# Nanobody replacements against a cellobiose-specific IIA component

The target is the cellobiose-specific IIA component of a sugar-importing phosphotransferase system from Carnobacteriaceae. Its binding site is a helical surface that mixes nonpolar, polar and charged side chains.

Target sequence: MEDLETIIFDIIIHSGNARALAYDALEKARSGEYKEIDRLMNECKEEMTLAHNTQTKLVQDEVRGEDVKISLLLIHAQDQLMTSMTEQTLIQQMIEMQKEINTLRE

Starting nanobody, 116 residues: QVQLVESGGGLVQPGGRLRLSCAASGFTLRDADIQWYRQSPGTERELVAAILGKLDLSDYGDSVKGRFTISRDNAKTTVYLEMNSLKPEDTATYYCSALVNNKLYWGRGTQVTVSS

This is the structural model for those sequences.
Amino acid sequence: MEDLETIIFDIIIHSGNARALAYDALEKARSGEYKEIDRLMNECKEEMTLAHNTQTKLVQDEVRGEDVKISLLLIHAQDQLMTSMTEQTLIQQMIEMQKEINTLRE
Amino acid sequence: QVQLVESGGGLVQPGGRLRLSCAASGFTLRDADIQWYRQSPGTERELVAAILGKLDLSDYGDSVKGRFTISRDNAKTTVYLEMNSLKPEDTATYYCSALVNNKLYWGRGTQVTVSS
């Protein structure tokens, strides 16, 4: 019986944190501070897991017959979750590319 | 340049009150998501409270719901954490954090100790 507003709030906070951590990791890749990349990307994964599990539970409730009220706030949360997940995946690829660039410039 | 400075920590007896402040500069406070975290030695940091800036929505961790209140004063560019009915378990370093343009910024923290 969790409040829908609380669920939406958690998705927004954790997906936003995850995206910020991924961008921090990319900055560390540019500067060659590779030890920090693993820590930041692990924190990113932890935050994304919290956001995704919250959203998954909401979808499971709807599939089982619970009414889920669609609102602009819920749509905003869903949009931010999906864009953050996409940015995380793309940033991981950019980090690998940046590491290769750094090696070639050495 | 984004800066966050926490203040208002201290020693207080169980059942007491404290008000923490997070003075913010270098960004528009009204638009930012502001979070309070706490961490005790040997534990992972814990999200305590947050305000979603543009949406003006607040929520709290389960362990502090009903006891803590987050608020902001946009004119003073300050976020507050009102802590009531304090318990020894609330002893921790409290950190203010801001999410601005896809970057997380952290303050230095302020110590809260709840002890007889």
């Amino acid at each position: 019986m969790e409040d829908l507003e609380t669920i939406i709030f958690d998705i927004i906070i954790h997906s936003g944190n995850a995206r910020a951590l991924a961008y921090d990791a990319l900055e560390k890749a540019r500067s060659g501070e590779y030890k920090e990349i693993d820590r930041l990307m692990n924190e990113c994964k932890e935050e994304m897991t919290l956001a995704h599990n919250t959203q998954t539970k909401l979808v499971q409730d709807e599939v089982r017959g619970e009414d889920v009220k669609i609102s602009l706030l819920l749509i905003h949360a869903q949009d931010q979750l999906m864009t953050s997940m996409t940015e995380q995946t793309l940033i991981q690829q950019m980090i690998e590319m940046q590491k290769e660039i750094n090696t070639l410039r050495e | 340049q984004v800066q966050l400075v926490e203040s208002g920590g201290g020693l207080v007896q169980p059942g007491g009150r404290l008000r923490l402040s997070c003075a913010a500069s270098g960004f528009t406070l009204r638009d930012a998501d502001i979070q309070w975290y706490r961490q005790s030695p040997g534990t992972e940091r814990e999200l305590v409270a947050a305000i979603l800036g543009k949406l003006d929505l607040s929520d709290y961790g389960d362990s502090v719901k009903g006891r803590f209140t987050i608020s902001r004063d946009n004119a003073k560019t300050t976020v507050y954490l009102e802590m009531n009915s304090l318990k020894p378990e609330d002893t921790a370093t409290y950190y203010c954090s801001a999410l601005v343009n896809n970057k997380l910024y952290w303050g230095r923290g302020t110590q809260v100790t709840v002890s007889s």

Numbering is sequential along each chain and follows no antibody scheme. All structures and effects are computational predictions, untested by experiment. Each candidate carries replacements in the nanobody and is compared with the parent, the best design up to that point.

## 1. L52->I and L55->Y

In CDR2, L52 rests against target F9, I12 and I13, and L55 against target L73. The pair is predicted to strengthen binding and becomes the parent. I52 keeps the same partners, while Y55 adds packing and a hydrogen bond to target H76. That longer reach may explain the gain.

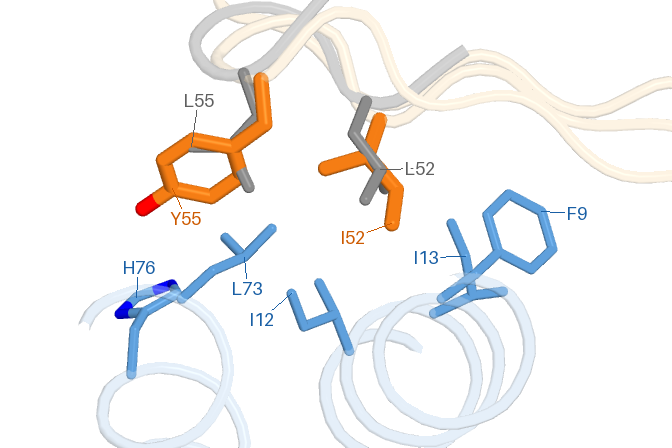
L52->I and L55->Y near target F9, I12, I13, L73 and H76, with old side chains gray, new ones orange and target residues blue. Only one of the repeated predictions is pictured each time, with dashes for its possible hydrogen bonds; the text follows the consensus of the predictions, so the two can differ.

## 2. D33->H and A50->P

D33 in CDR1 touches target I13, and A50 in CDR2 touches target F9. The candidate is predicted to weaken binding greatly, with no reliable docked structure. Proline may distort the strand, or histidine may crowd the interface.

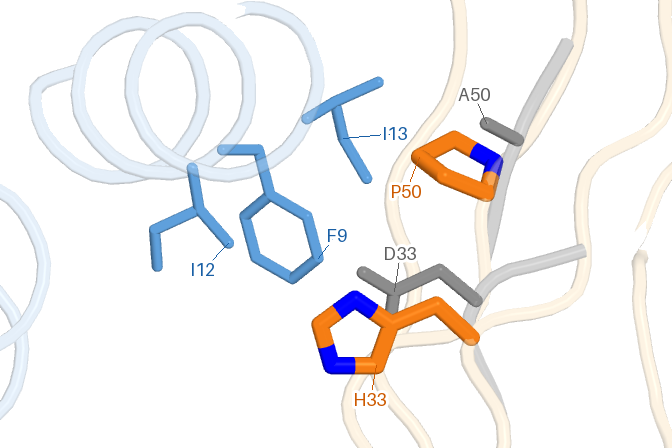
D33->H and A50->P near target F9, I12 and I13.

## 3. Y55->L and S58->T

Y55 contacts target L73 and H76, while its CDR2 neighbor S58 only grazes target F9. Binding is predicted to weaken. T58 stays peripheral and L55 loses H76, making the missing ring the likelier cause.

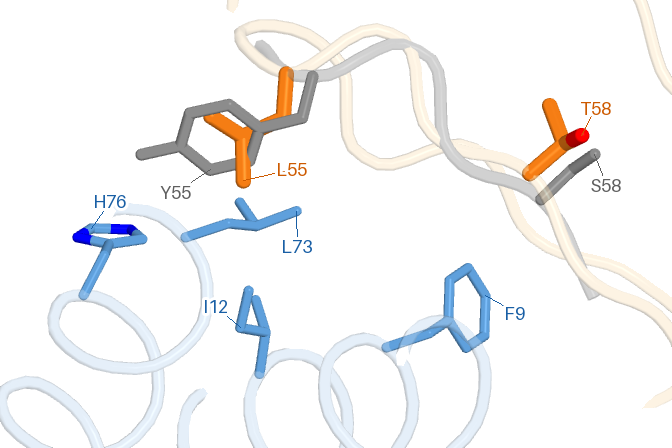
Y55->L and S58->T near target F9, I12, L73 and H76.

## 4. D33->K and L99->M

D33 lies against target I13, and L99 in CDR3 against target G16. Together the replacements are predicted to weaken binding sharply. The binder's placement becomes uncertain, so charge reversal and the longer methionine both remain possible causes.

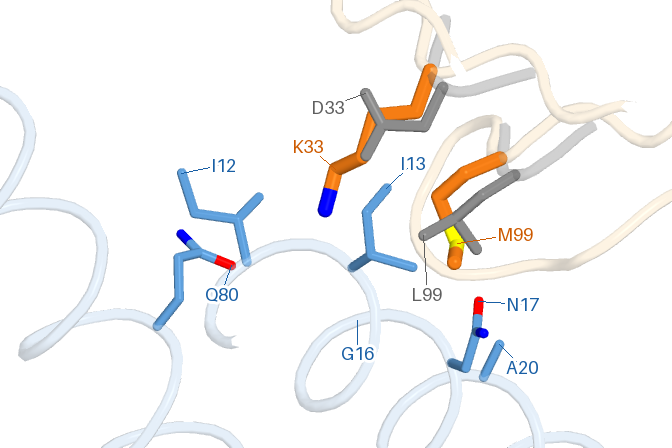
D33->K and L99->M near target I12, I13, G16, N17, A20 and Q80.

## 5. Y55->F and D59->N

Y55 touches target L73 and hydrogen-bonds to H76. D59 in CDR2 hydrogen-bonds to target T6 and leans on F9. This candidate is predicted to strengthen binding, and both replacements carry forward. F55 gives up the hydrogen bond but keeps its packing and adds target I12, while N59 preserves the aspartate's contacts. Binder N102 also gains target Y23. A fully nonpolar ring may suit this patch better, though neither replacement is isolated here.

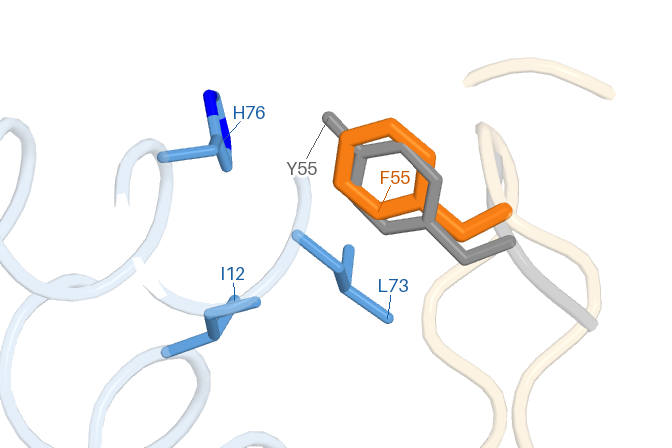
Y55->F near target I12, L73 and H76.

## 6. A50->W and N59->Q

Both original residues touch target F9, and N59 also hydrogen-bonds to target T6. The pair is predicted to weaken binding severely and yields no dependable complex. Tryptophan may be too large for alanine's space, although the longer glutamine could also interfere.

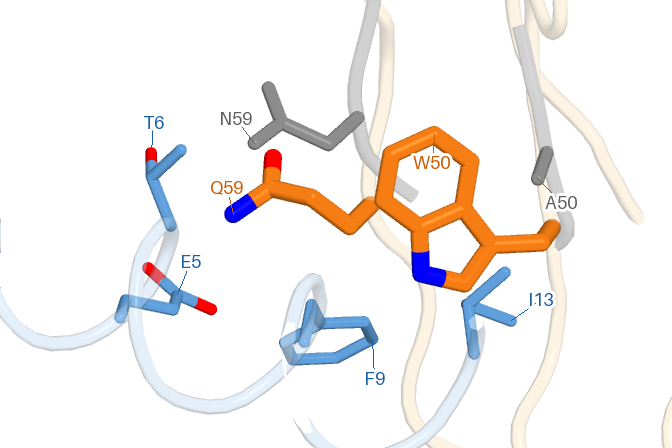
A50->W and N59->Q near target E5, T6, F9 and I13.

## 7. F55->M

F55 sits against target I12, L73 and H76. Methionine is predicted to weaken binding. It touches the same residues, so the contact pattern offers no explanation. A rigid, flat ring may fit better than a flexible chain.

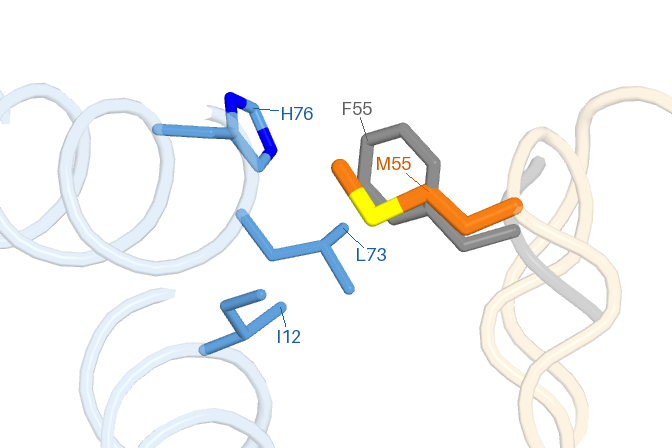
F55->M near target I12, L73 and H76.

## 8. Q35->W and I52->Q

Q35 in CDR1 hydrogen-bonds to target N17, and I52 covers target F9, I12 and I13. Predicted binding weakens greatly, and no trustworthy arrangement emerges. Either replacement could be responsible, since one swaps a hydrogen-bonding amide for bulk and the other brings an amide to a nonpolar patch.

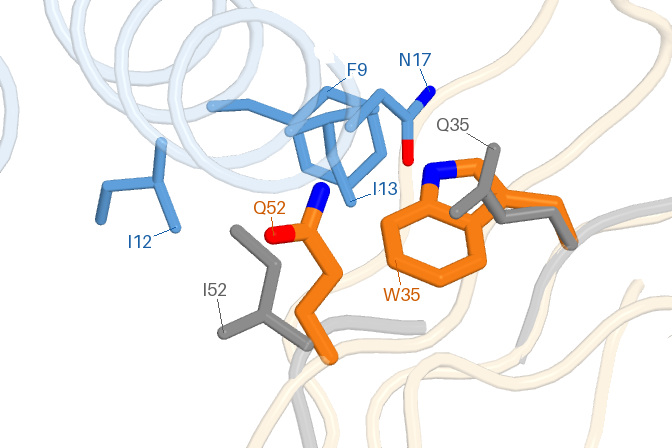
I52->Q and Q35->W, overlaid on the parent's pose, near target F9, I12, I13 and N17.

## 9. L99->P

L99 lies over target G16. Proline is predicted to strengthen binding greatly and enters the parent. It still touches G16, but contacts shift elsewhere. Binder N102 leaves target R19 and forms a backbone-to-backbone hydrogen bond with target D24. Binder K103 trades its salt bridge with target E27 for packing against D24, and binder Q35 gains target I13. Proline restricts backbone rotation, so it may hold CDR3 in a shape that fits the helix better.

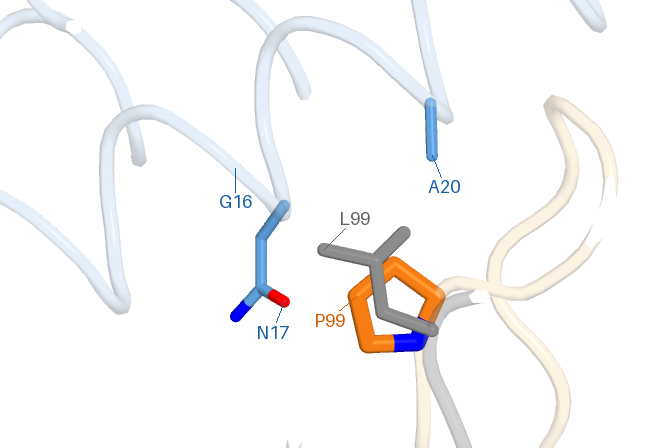
L99->P near target G16, N17 and A20.

## 10. F55->E and L104->R

F55 now touches target L73 and H76, and L104 in CDR3 touches target N17 and L21. The candidate is predicted to weaken binding substantially, leaving the docking unresolved. Both replacements put charge beside a target leucine, where shedding water is probably costly.

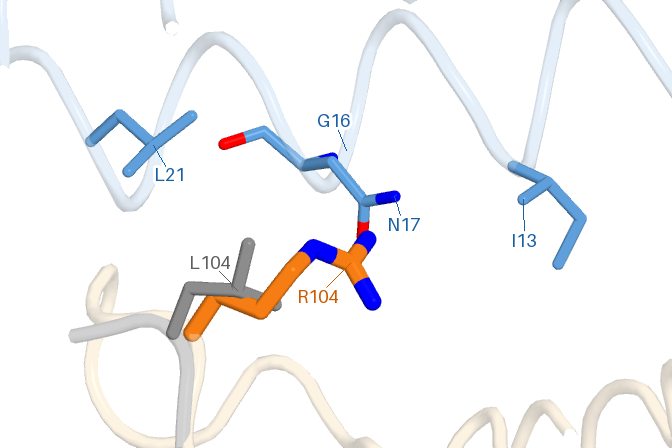
L104->R, overlaid on the parent's pose, near target I13, G16, N17 and L21.

## 11. Q35->N and N102->Y

Q35 touches target I13 and hydrogen-bonds to N17. N102 in CDR3 meets target Y23 and the D24 backbone. The pair is predicted to weaken binding. Y102 retains those contacts, but N35 hardly reaches either partner. Binder D33 and I52 lose target I13, while binder L47 gains it and binder L57 gains target L73. The shortened amide is the more plausible cause.

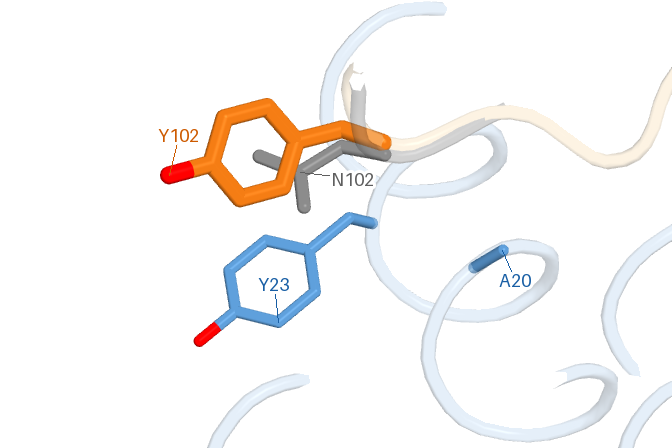
N102->Y near target A20 and Y23.

## 12. I52->W and F55->R

I52 contacts target F9, I12 and I13, and F55 contacts target L73 and H76. These replacements are predicted to weaken binding greatly. W52 loses I13 and extends to L73 and H76, while R55 finds no stable partner. Binder D62 also approaches the like-charged target E2. Tryptophan may intrude on space that arginine is poorly suited to hold.

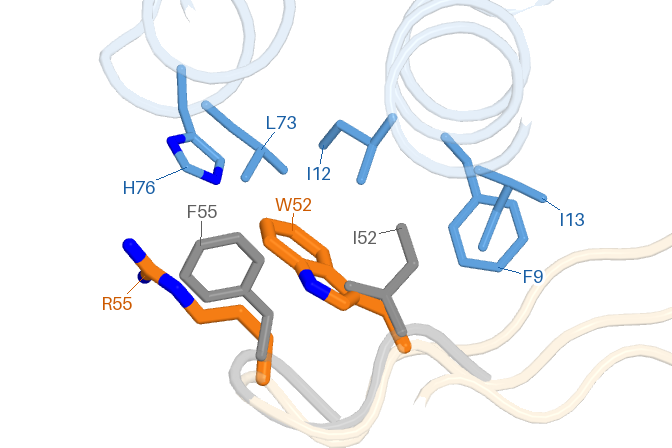
I52->W and F55->R near target F9, I12, I13, L73 and H76.

## 13. N59->D

N59 hydrogen-bonds to target T6 and touches F9. Predicted binding is essentially unchanged, so the parent stays. Aspartate makes the same contacts, suggesting that charge matters little here and that F55 supplied the gain in candidate 5.

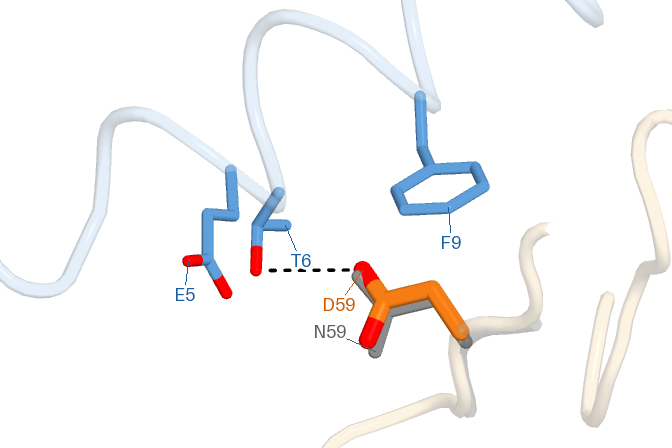
N59->D near target E5, T6 and F9.

## 14. N102->D

N102 rests on target Y23 and hydrogen-bonds to D24 through the backbone. Aspartate is predicted to leave binding about level and is not adopted. It keeps both contacts and adds a salt bridge to target R19, whose benefit may be offset by the cost of displacing water.

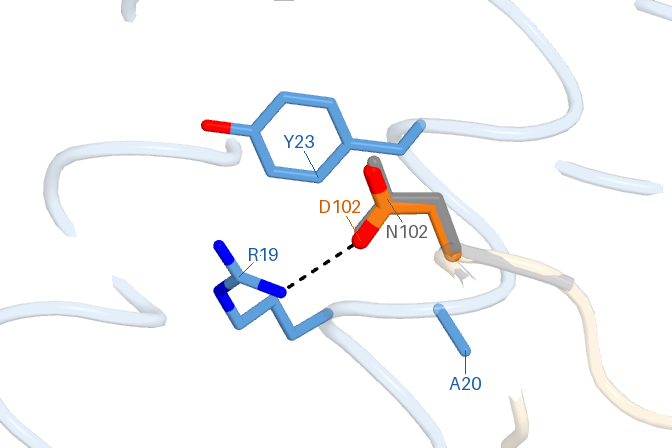
N102->D near target R19, A20 and Y23.

## 15. D33->S and I52->T

Both original residues touch target I13, and I52 also meets target F9 and I12. The pair is predicted to weaken binding considerably. S33 only brushes I13, while T52 keeps its partners with a smaller, more polar side chain. Poorer coverage of this nonpolar patch is a likely reason.

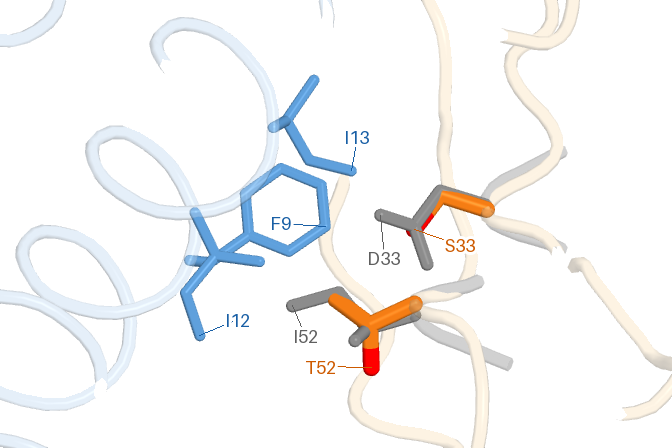
D33->S and I52->T near target F9, I12 and I13.

## 16. F55->H and K103->L

F55 contacts target L73 and H76. K103 in CDR3 lies against target D24, near the like-charged K28. Binding is predicted to weaken greatly, with no convincing bound structure. Histidine may be too polar, or lysine's charge may be useful beside D24.

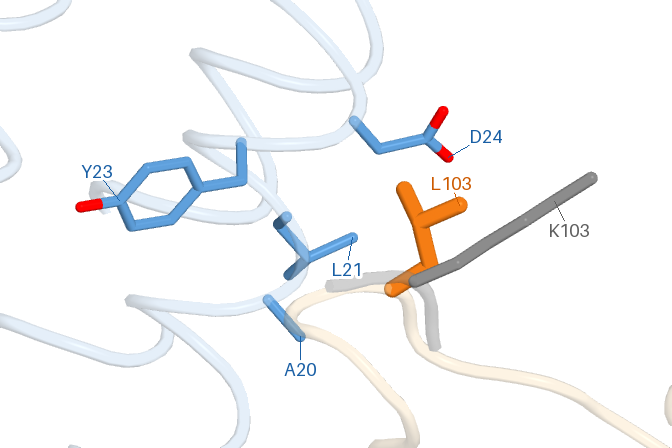
K103->L, overlaid on the parent's pose, near target A20, L21, Y23 and D24.

## 17. L57->I

L57 in CDR2 touches target F9. The replacement makes no appreciable difference to predicted binding and is not kept. I57 touches target L73 instead, apparently exchanging one nonpolar contact for a comparable one.

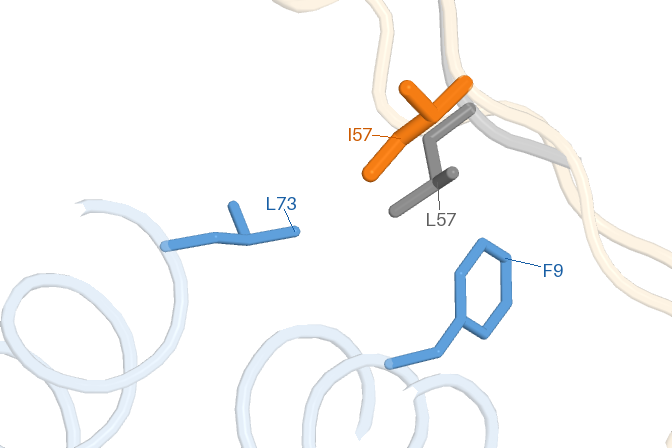
L57->I near target F9 and L73.

## 18. I52->L and N59->D

I52 covers target F9, I12 and I13, while N59 engages target T6 and F9. Predicted binding stays about the same, and the parent is retained. Both new residues keep those partners, with D59 also packing against T6, although binder D33 loses target I13. Leucine appears to serve as well as isoleucine, which points to position 55 for the gain in candidate 1.

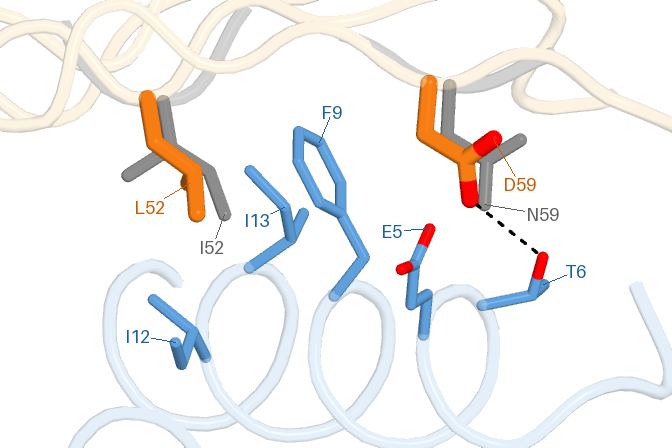
I52->L and N59->D near target E5, T6, F9, I12 and I13.

## The final design and what the target favors

Candidate 9 is the best overall, carrying L52->I, L55->F, D59->N and L99->P. Its interface is modelled with confidence, and it is predicted to bind much more strongly than the starting nanobody.

Final sequence: QVQLVESGGGLVQPGGRLRLSCAASGFTLRDADIQWYRQSPGTERELVAAIIGKFDLSNYGDSVKGRFTISRDNAKTTVYLEMNSLKPEDTATYYCSAPVNNKLYWGRGTQVTVSS

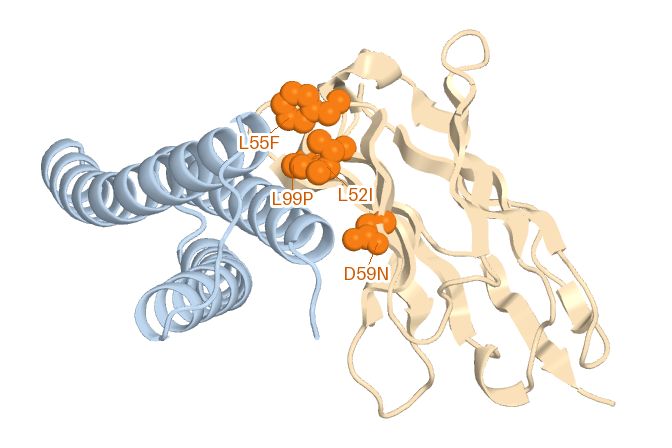
The final complex, with the target pale blue, the binder pale orange and side chains that differ from the start as orange spheres.

The predictions favor nonpolar coverage of target F9, I12 and I13, with isoleucine or leucine at binder positions 52 and 57 and alanine retained at 50. Phenylalanine is the preferred residue at binder position 55, against target L73 and H76. Proline at binder position 99, over target G16, gives the largest predicted gain, probably by shaping CDR3 so that its backbone meets target D24.

Polar contacts complete the interface. Binder Q35 and framework Y37 hydrogen-bond to target N17, and either asparagine or aspartate serves at binder position 59, beside target T6, and at 102, beside target Y23. Binder D33, K103 and L104 are best retained, although the evidence comes only from paired replacements. With the same caveat, the predictions disfavor tryptophan at binder positions 35, 50 and 52, a shorter amide at 35, and polar or charged residues in place of I52, F55 or L104.